# Fitting an antibody to a mixed polar and nonpolar site on a C_GCAxxG_C_C family protein

This site on a C_GCAxxG_C_C family protein from Eubacteriales posed a problem of mixed chemistry. Its helices and loops placed leucines among arginines, glutamates and exposed backbone, so an antibody had to cover nonpolar surface without stranding polar groups away from water. All structures and outcomes here were computed, and none was tested experimentally.

Target sequence: MDHTKRAQALRDVKERHYNCCQAALLPFAEEQGLDHEDICRLAAQFGAGMRRGSVCGAATGGLMALGLLGADEETAVEFQRRFRARAGAMDCRDLLEAAQKQGEEKKPHCDRVVALAVALVDELTAGKER

Starting antibody Fv: VH: EVQLVQSGAEVKKPGESLKISCKGSGYSSTENGIGWVRQMPGKGLEWMGIIIFIWNAARYSPSFQGQVTISADKSITTAYLQWSSLKASDTAMYYCARIIGIGNLGYWGQGTLVTVSS VL: DIVMTQTPLSSPVTLGQPASISCRSSQSVLDDAGLQHLSWLQQRPGQPPRLLIYDPSDRFSGVPDRFSGSGAGTDFTLKISRVEAEDVGVYYCMQNYKRPFTFGGGTKVEIK

A model of the two together, with the target as the first chain:
């Protein structure tokens, strides 16, 4: 399954809102046979950096996906390093400030960060045993 | 190359136990589980359930809940289907299939014929 | 449970002619993010089933392009553009939207 495409489809749903954590996590959790609505509830409070501008929900969702896929601590540390290097920060507050200074609207920015988190999970789990 | 090799045909009597196997090879990627399907002689396909290796968690169709046990040994990429007490009505072909995406049955084993007769 | 109904039950076809198989589900298999949880399997005589089409128009690895899937919601179609001798067998649709996952009753394709 194209995980980035699935995550974007979730972000494009108009009838309900999928937050960045839900959108980054669901493509991987669904493939593991986990219940869609249970995962939505589990991840509900991690949007908008835990509702306070803390760690980006997309990064949190990516880390949770790595956990589901059996990734070790070393891989989780590498995810965070790559995420910070490519996104510029880890905290939702800092990411949104940088995007605002560059004139980028909030939704396109958040969608791009979700795509980054998903792509990093794919990168870090490619060709490895789970 | 993804391949699923099932254990050989079985001829059993009612009341006997049985455990059949489905060994996978060629997957170390995103595919993560095995589904089991029954085909009674001359009939269509019935979804029995799935097992996800990383969770060692089986999910059953209500029709098969409590009738069979689905298990796995992820160290050897093998799934099992097990009866504690076979009935004549368990006579069927049993297939395993590798899960792809969200519950799609991708690569299939060759089948195990189970014959239960007095 | 989602009931899957296939028509026709039997489809005798002249070699090289098209075949069309219908599958209707008792409930929509479309999720809110646009994925349609429908697949098609082929079972040749004496062989295990094999996946042809999933989601409902993507061809699985190694499936010839004469096989195509279409449809939305509750109505789905598998088409074979030019039937060959090796296409003889029983075709099943399957939904993987809501557990328990369920199959259609099958459509037998045969050469007349």

HC and LC mark the antibody's heavy and light chains, each numbered sequentially, and residues without a chain label belong to the target. Each variant was compared with its parent, the best design up to that point.

## The heavy-chain loops and the patch around M1 and R6

HC I102, in CDR-H3, rested against the target's M1 and E30. Mutation HC I102F was predicted to be damaging. The variant could not be placed reliably on the target, although a rigid ring may have been too bulky for this spot.

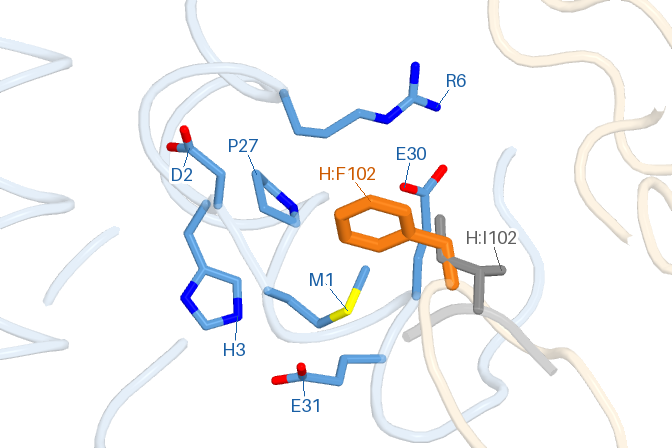
HC I102F is shown near M1, R6 and E30, with the old side chain gray, the new one orange and target residues blue. The close-ups each come from a single predicted structure, whose polar contacts are dashed; a bond that most other predictions lack is treated as absent in the text.

HC S29E put a negative charge on a CDR-H1 position that had no consistent target contact. The prediction was again damaging. No dependable binding arrangement emerged, and the contacts did not explain the loss.

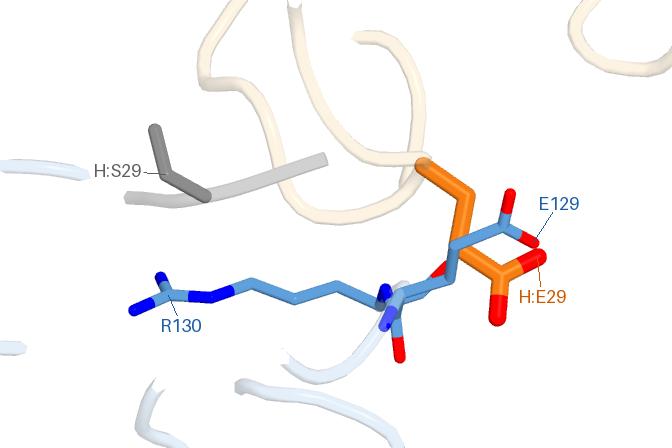
HC S29E is overlaid on the parent's pose near E129 and R130.

HC I102P replaced the isoleucine against M1 and E30 with proline. This too was predicted to be damaging, and it left the complex uncertain. With both phenylalanine and proline disfavored, the position probably depended on isoleucine's particular shape as well as its nonpolar character.

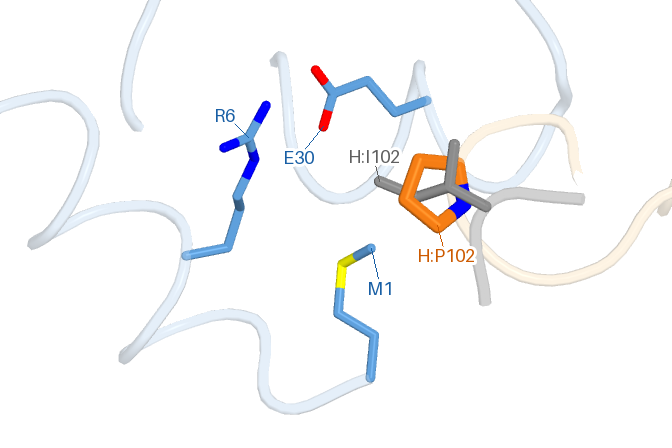
HC I102P is shown with M1, R6 and E30.

In CDR-L1, LC L35H changed a leucine that lay against R6. Histidine was predicted to be damaging, and its contacts could not be assigned with confidence. Leucine may have suited the hydrocarbon stretch of the arginine better than a polar ring did.

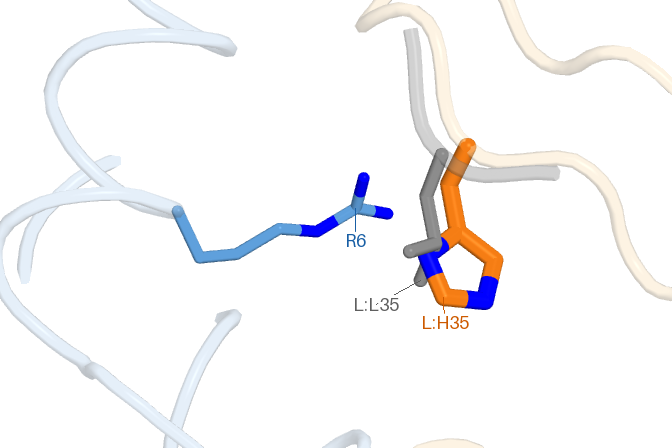
LC L35H is shown beside R6.

## CDR-H1 and CDR-H2 around Q32 and the target's tail

HC E31R reversed the charge of a CDR-H1 glutamate that had no lasting partner on the target. The mutation was predicted to be advantageous, and this variant became the parent. The arginine's backbone hydrogen-bonded to Q32, and the residue also lay against T125 and bonded to its backbone. These contacts, or the removal of an acid near the target's glutamates, apparently outweighed the nearby positive charge of R130.

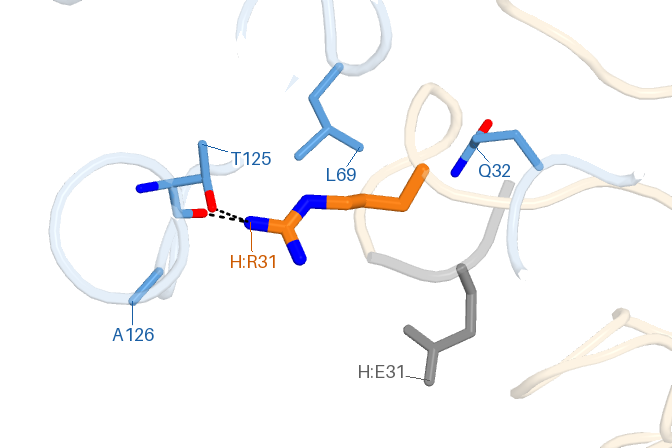
HC E31R is shown with Q32, L69 and T125, with the previous binder overlaid on the new pose.

Next door, HC T30Q lengthened a residue that touched R130. It was predicted to be tolerated, with no clear gain, and was not kept. Glutamine only grazed Q32, while HC R31 stopped packing against T125, suggesting that neither lost contact was essential.

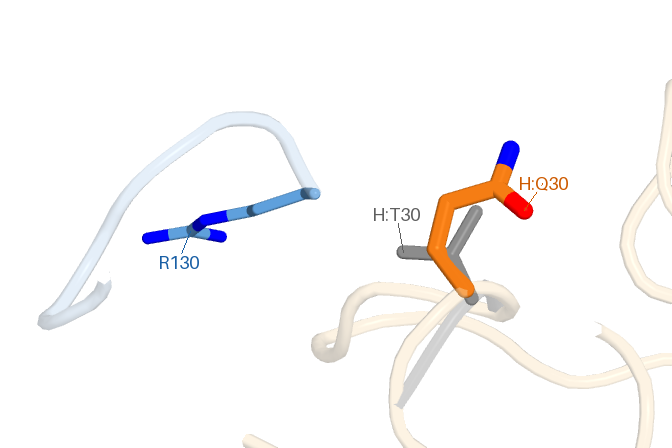
HC T30Q is shown beside R130.

HC W55L exchanged a CDR-H2 tryptophan resting on L68 for a smaller aliphatic residue. Predicted to be advantageous, it joined HC E31R in the parent. The leucine settled against L34, as did HC I54, and HC N32 gained hydrogen bonds to Q32. In return, HC R31 lost its bond to Q32 and its packing on T125, and HC I52 eased away from Q32. Removing the large ring probably let the loops reseat around L34.

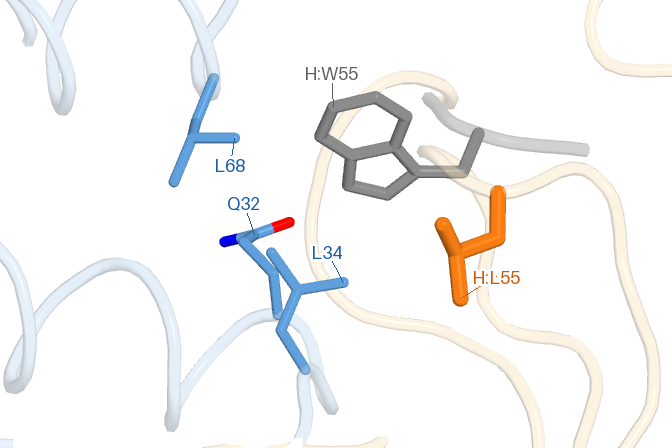
HC W55L is shown with Q32, L34 and L68.

## Across the site, from A9 and Y18 to L34 and L69

LC A33 sat against A9 and L10, and the variant LC A33P was predicted to be tolerated. Proline kept both contacts and reached R6, while LC D32 lost its packing against Y18. The changes may have offset each other, and alanine stayed.

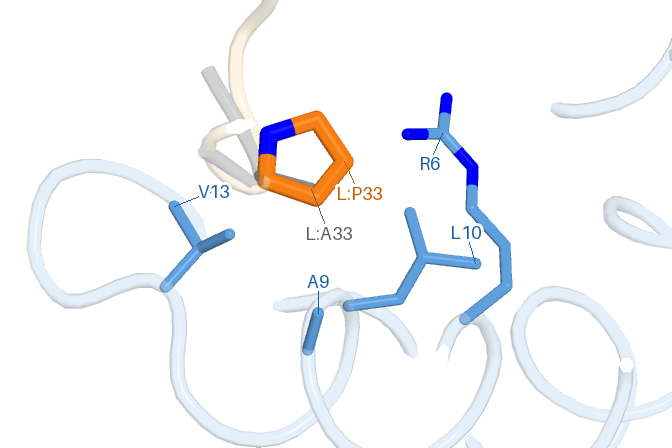
LC A33P is shown with R6, A9, L10 and V13.

HC R31H replaced an arginine that, in the current parent, lay against L69 and E129 and formed a salt bridge with the latter. The predicted effect was neutral, so arginine remained. Histidine kept the L69 contact and bonded to Q32 through its backbone, while HC R98 gained a hydrogen bond to the backbone of R130. The salt bridge thus seemed replaceable, and the earlier gain here may have come partly from removing glutamate.

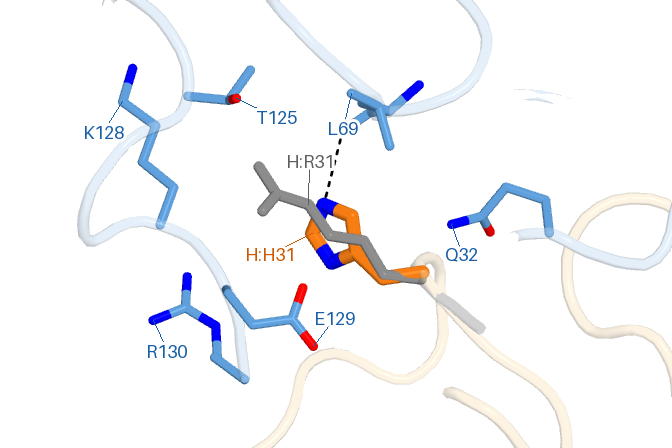
HC R31H is shown with Q32, L69, E129 and R130.

HC L55V shortened the side chain that met L34. Valine was predicted to be tolerated but was not adopted. It only brushed L34, which suggested that shedding tryptophan's bulk had mattered more than leucine's exact fit.

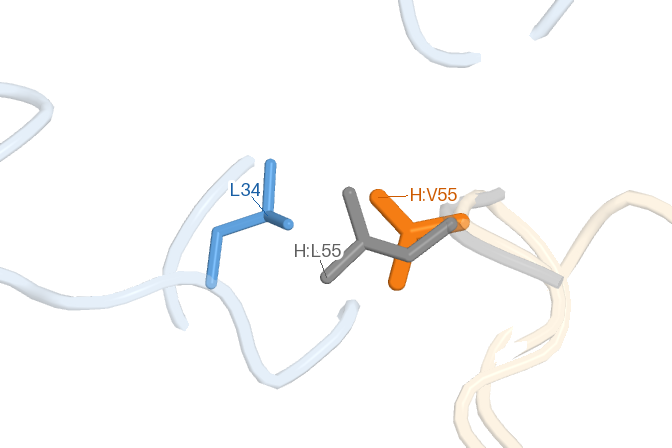
HC L55V is shown beside L34.

LC D31G removed the carboxylate that formed a salt bridge with R6, and the result was predicted to be damaging. Glycine made no stable contact. Its neighbor LC D32 left Y18, made a backbone hydrogen bond to R6 and moved against H36, close to the like charge of E37. The salt bridge had probably helped hold the loop in position.

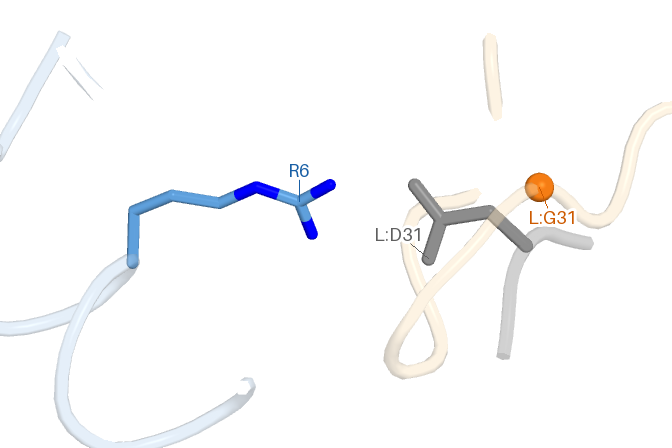
LC D31G is shown beside R6.

LC D32E extended an aspartate that touched Y18 and hydrogen-bonded to it. The longer acid was predicted to be tolerated, and the parent was unchanged. Glutamate kept the hydrogen bond and formed a salt bridge with R16, while HC I52 gained contact with G33. The cost of ordering a more flexible side chain may have cancelled any benefit.

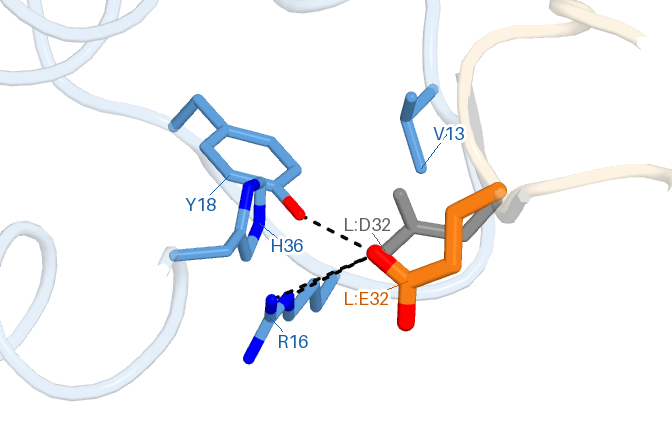
LC D32E is shown with V13, R16 and Y18.

## The heavy-chain surface facing E31 to L34, and its rim

HC I52 lightly touched Q32 and G33. HC I52L, which only moved a branch in the side chain, was predicted to be damaging. Leucine pressed against G33, but HC I54 lost contact with L34, so the new shape may have disturbed neighboring packing.

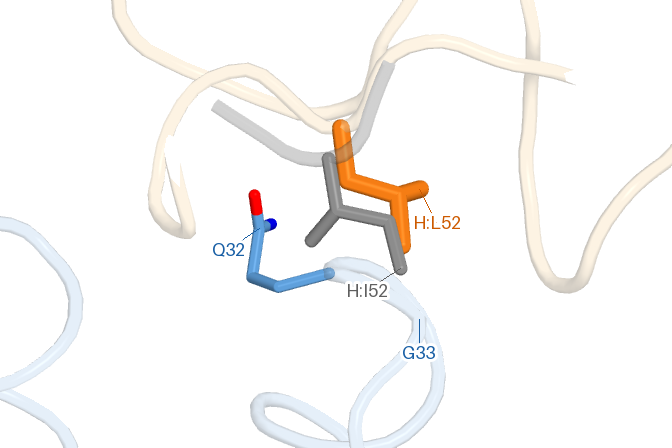
HC I52L is shown with Q32 and G33.

HC G101Y placed an aromatic ring at a CDR-H3 glycine that skimmed M1 and E31. This was predicted to be severely damaging, and no trustworthy complex was obtained. There may have been no room for tyrosine, or the loop may have needed a backbone shape that favors glycine.

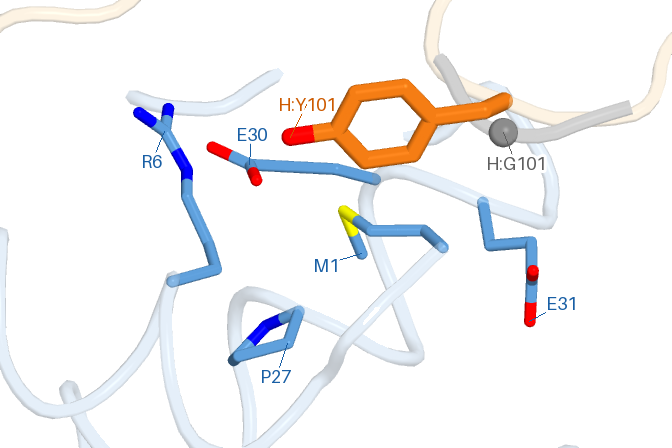
HC G101Y is shown with M1, P27, E30 and E31.

HC Y27A removed a CDR-H1 ring that had no regular contact with the target. The change was predicted to be tolerated and was not carried forward. Alanine made glancing contact with R130, and HC N32 lost its backbone hydrogen bond to Q32, apparently at little cost.

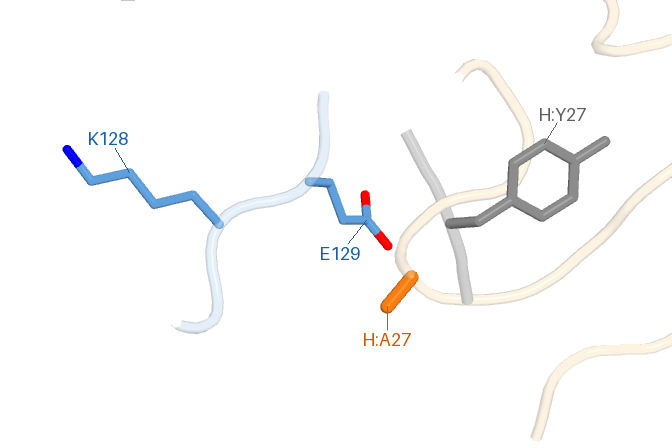
HC Y27A is shown near K128 and E129.

HC G33V added a branched side chain to a CDR-H1 glycine that lacked a steady partner. Valine was predicted to be advantageous and entered the parent. It packed against Q32, while HC I52 met G33 and LC D32 met V13. HC N32 gave up its hydrogen bonds to Q32, so filling space there was plausibly worth more than those polar contacts.

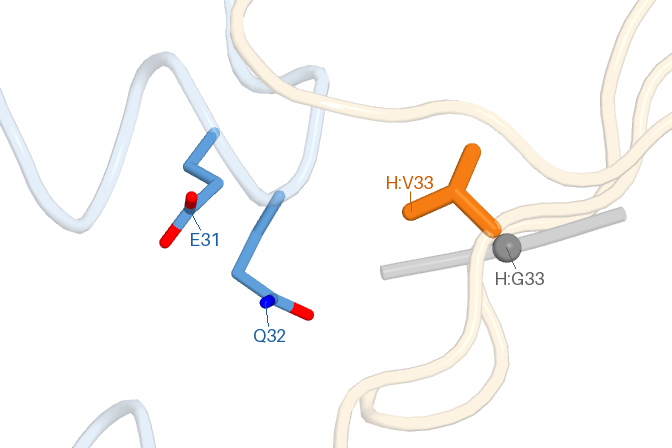
HC G33V is shown with E31 and Q32.

HC A57L enlarged a CDR-H2 alanine that did not consistently reach the target. It was predicted to be tolerated, without benefit, and alanine was retained. Leucine found no stable contact either, which probably explained the lack of effect.

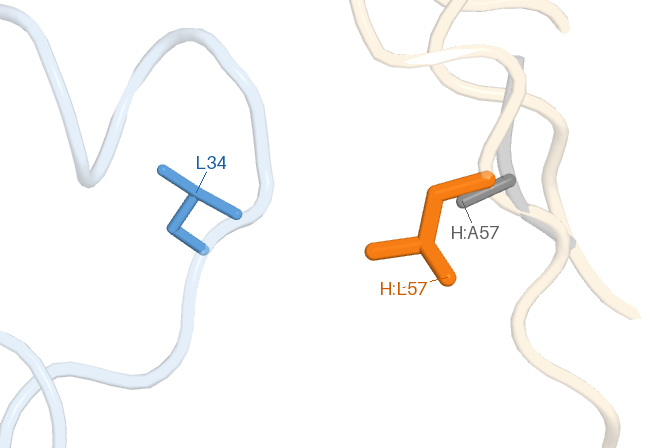
HC A57L is shown near L34.

## The whole interface

The best design combined HC E31R, HC G33V and HC W55L. It was predicted to be far better than the start, although its modelled interface carried only moderate confidence.

Final sequence: VH: EVQLVQSGAEVKKPGESLKISCKGSGYSSTRNVIGWVRQMPGKGLEWMGIIIFILNAARYSPSFQGQVTISADKSITTAYLQWSSLKASDTAMYYCARIIGIGNLGYWGQGTLVTVSS VL: DIVMTQTPLSSPVTLGQPASISCRSSQSVLDDAGLQHLSWLQQRPGQPPRLLIYDPSDRFSGVPDRFSGSGAGTDFTLKISRVEAEDVGVYYCMQNYKRPFTFGGGTKVEIK

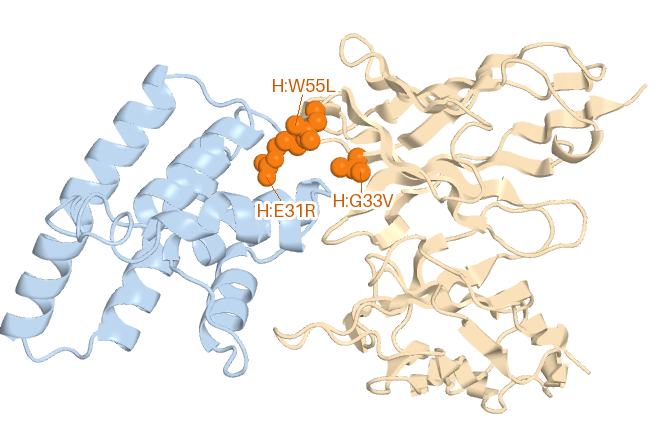
The final complex is shown with the target pale blue, the binder pale orange and the side chains that differ from the start as orange spheres.

Around Q32, G33 and L34, the predictions favored compact aliphatic side chains: valine at HC 33, leucine or valine over tryptophan at HC 55, and isoleucine over leucine at HC 52. HC I54 completed this patch against Q32 and L68, though it was never varied. At HC 31, near L69 and the target's tail, arginine was favored over glutamate, and histidine served about as well.

On the light chain, the predictions favored aspartate at LC 31 and leucine at LC 35, where both had started against R6. Either acid suited LC 32 beside Y18, and alanine or proline suited LC 33 against A9 and L10.

In CDR-H3, they favored keeping HC G101 and HC I102 beside M1. The substitutions to avoid were aromatic rings at either position and proline at HC 102, along with glutamate at HC 29 in CDR-H1. Overall, the predictions rewarded well-fitted nonpolar packing and an intact salt bridge to R6 more consistently than additional polar contacts.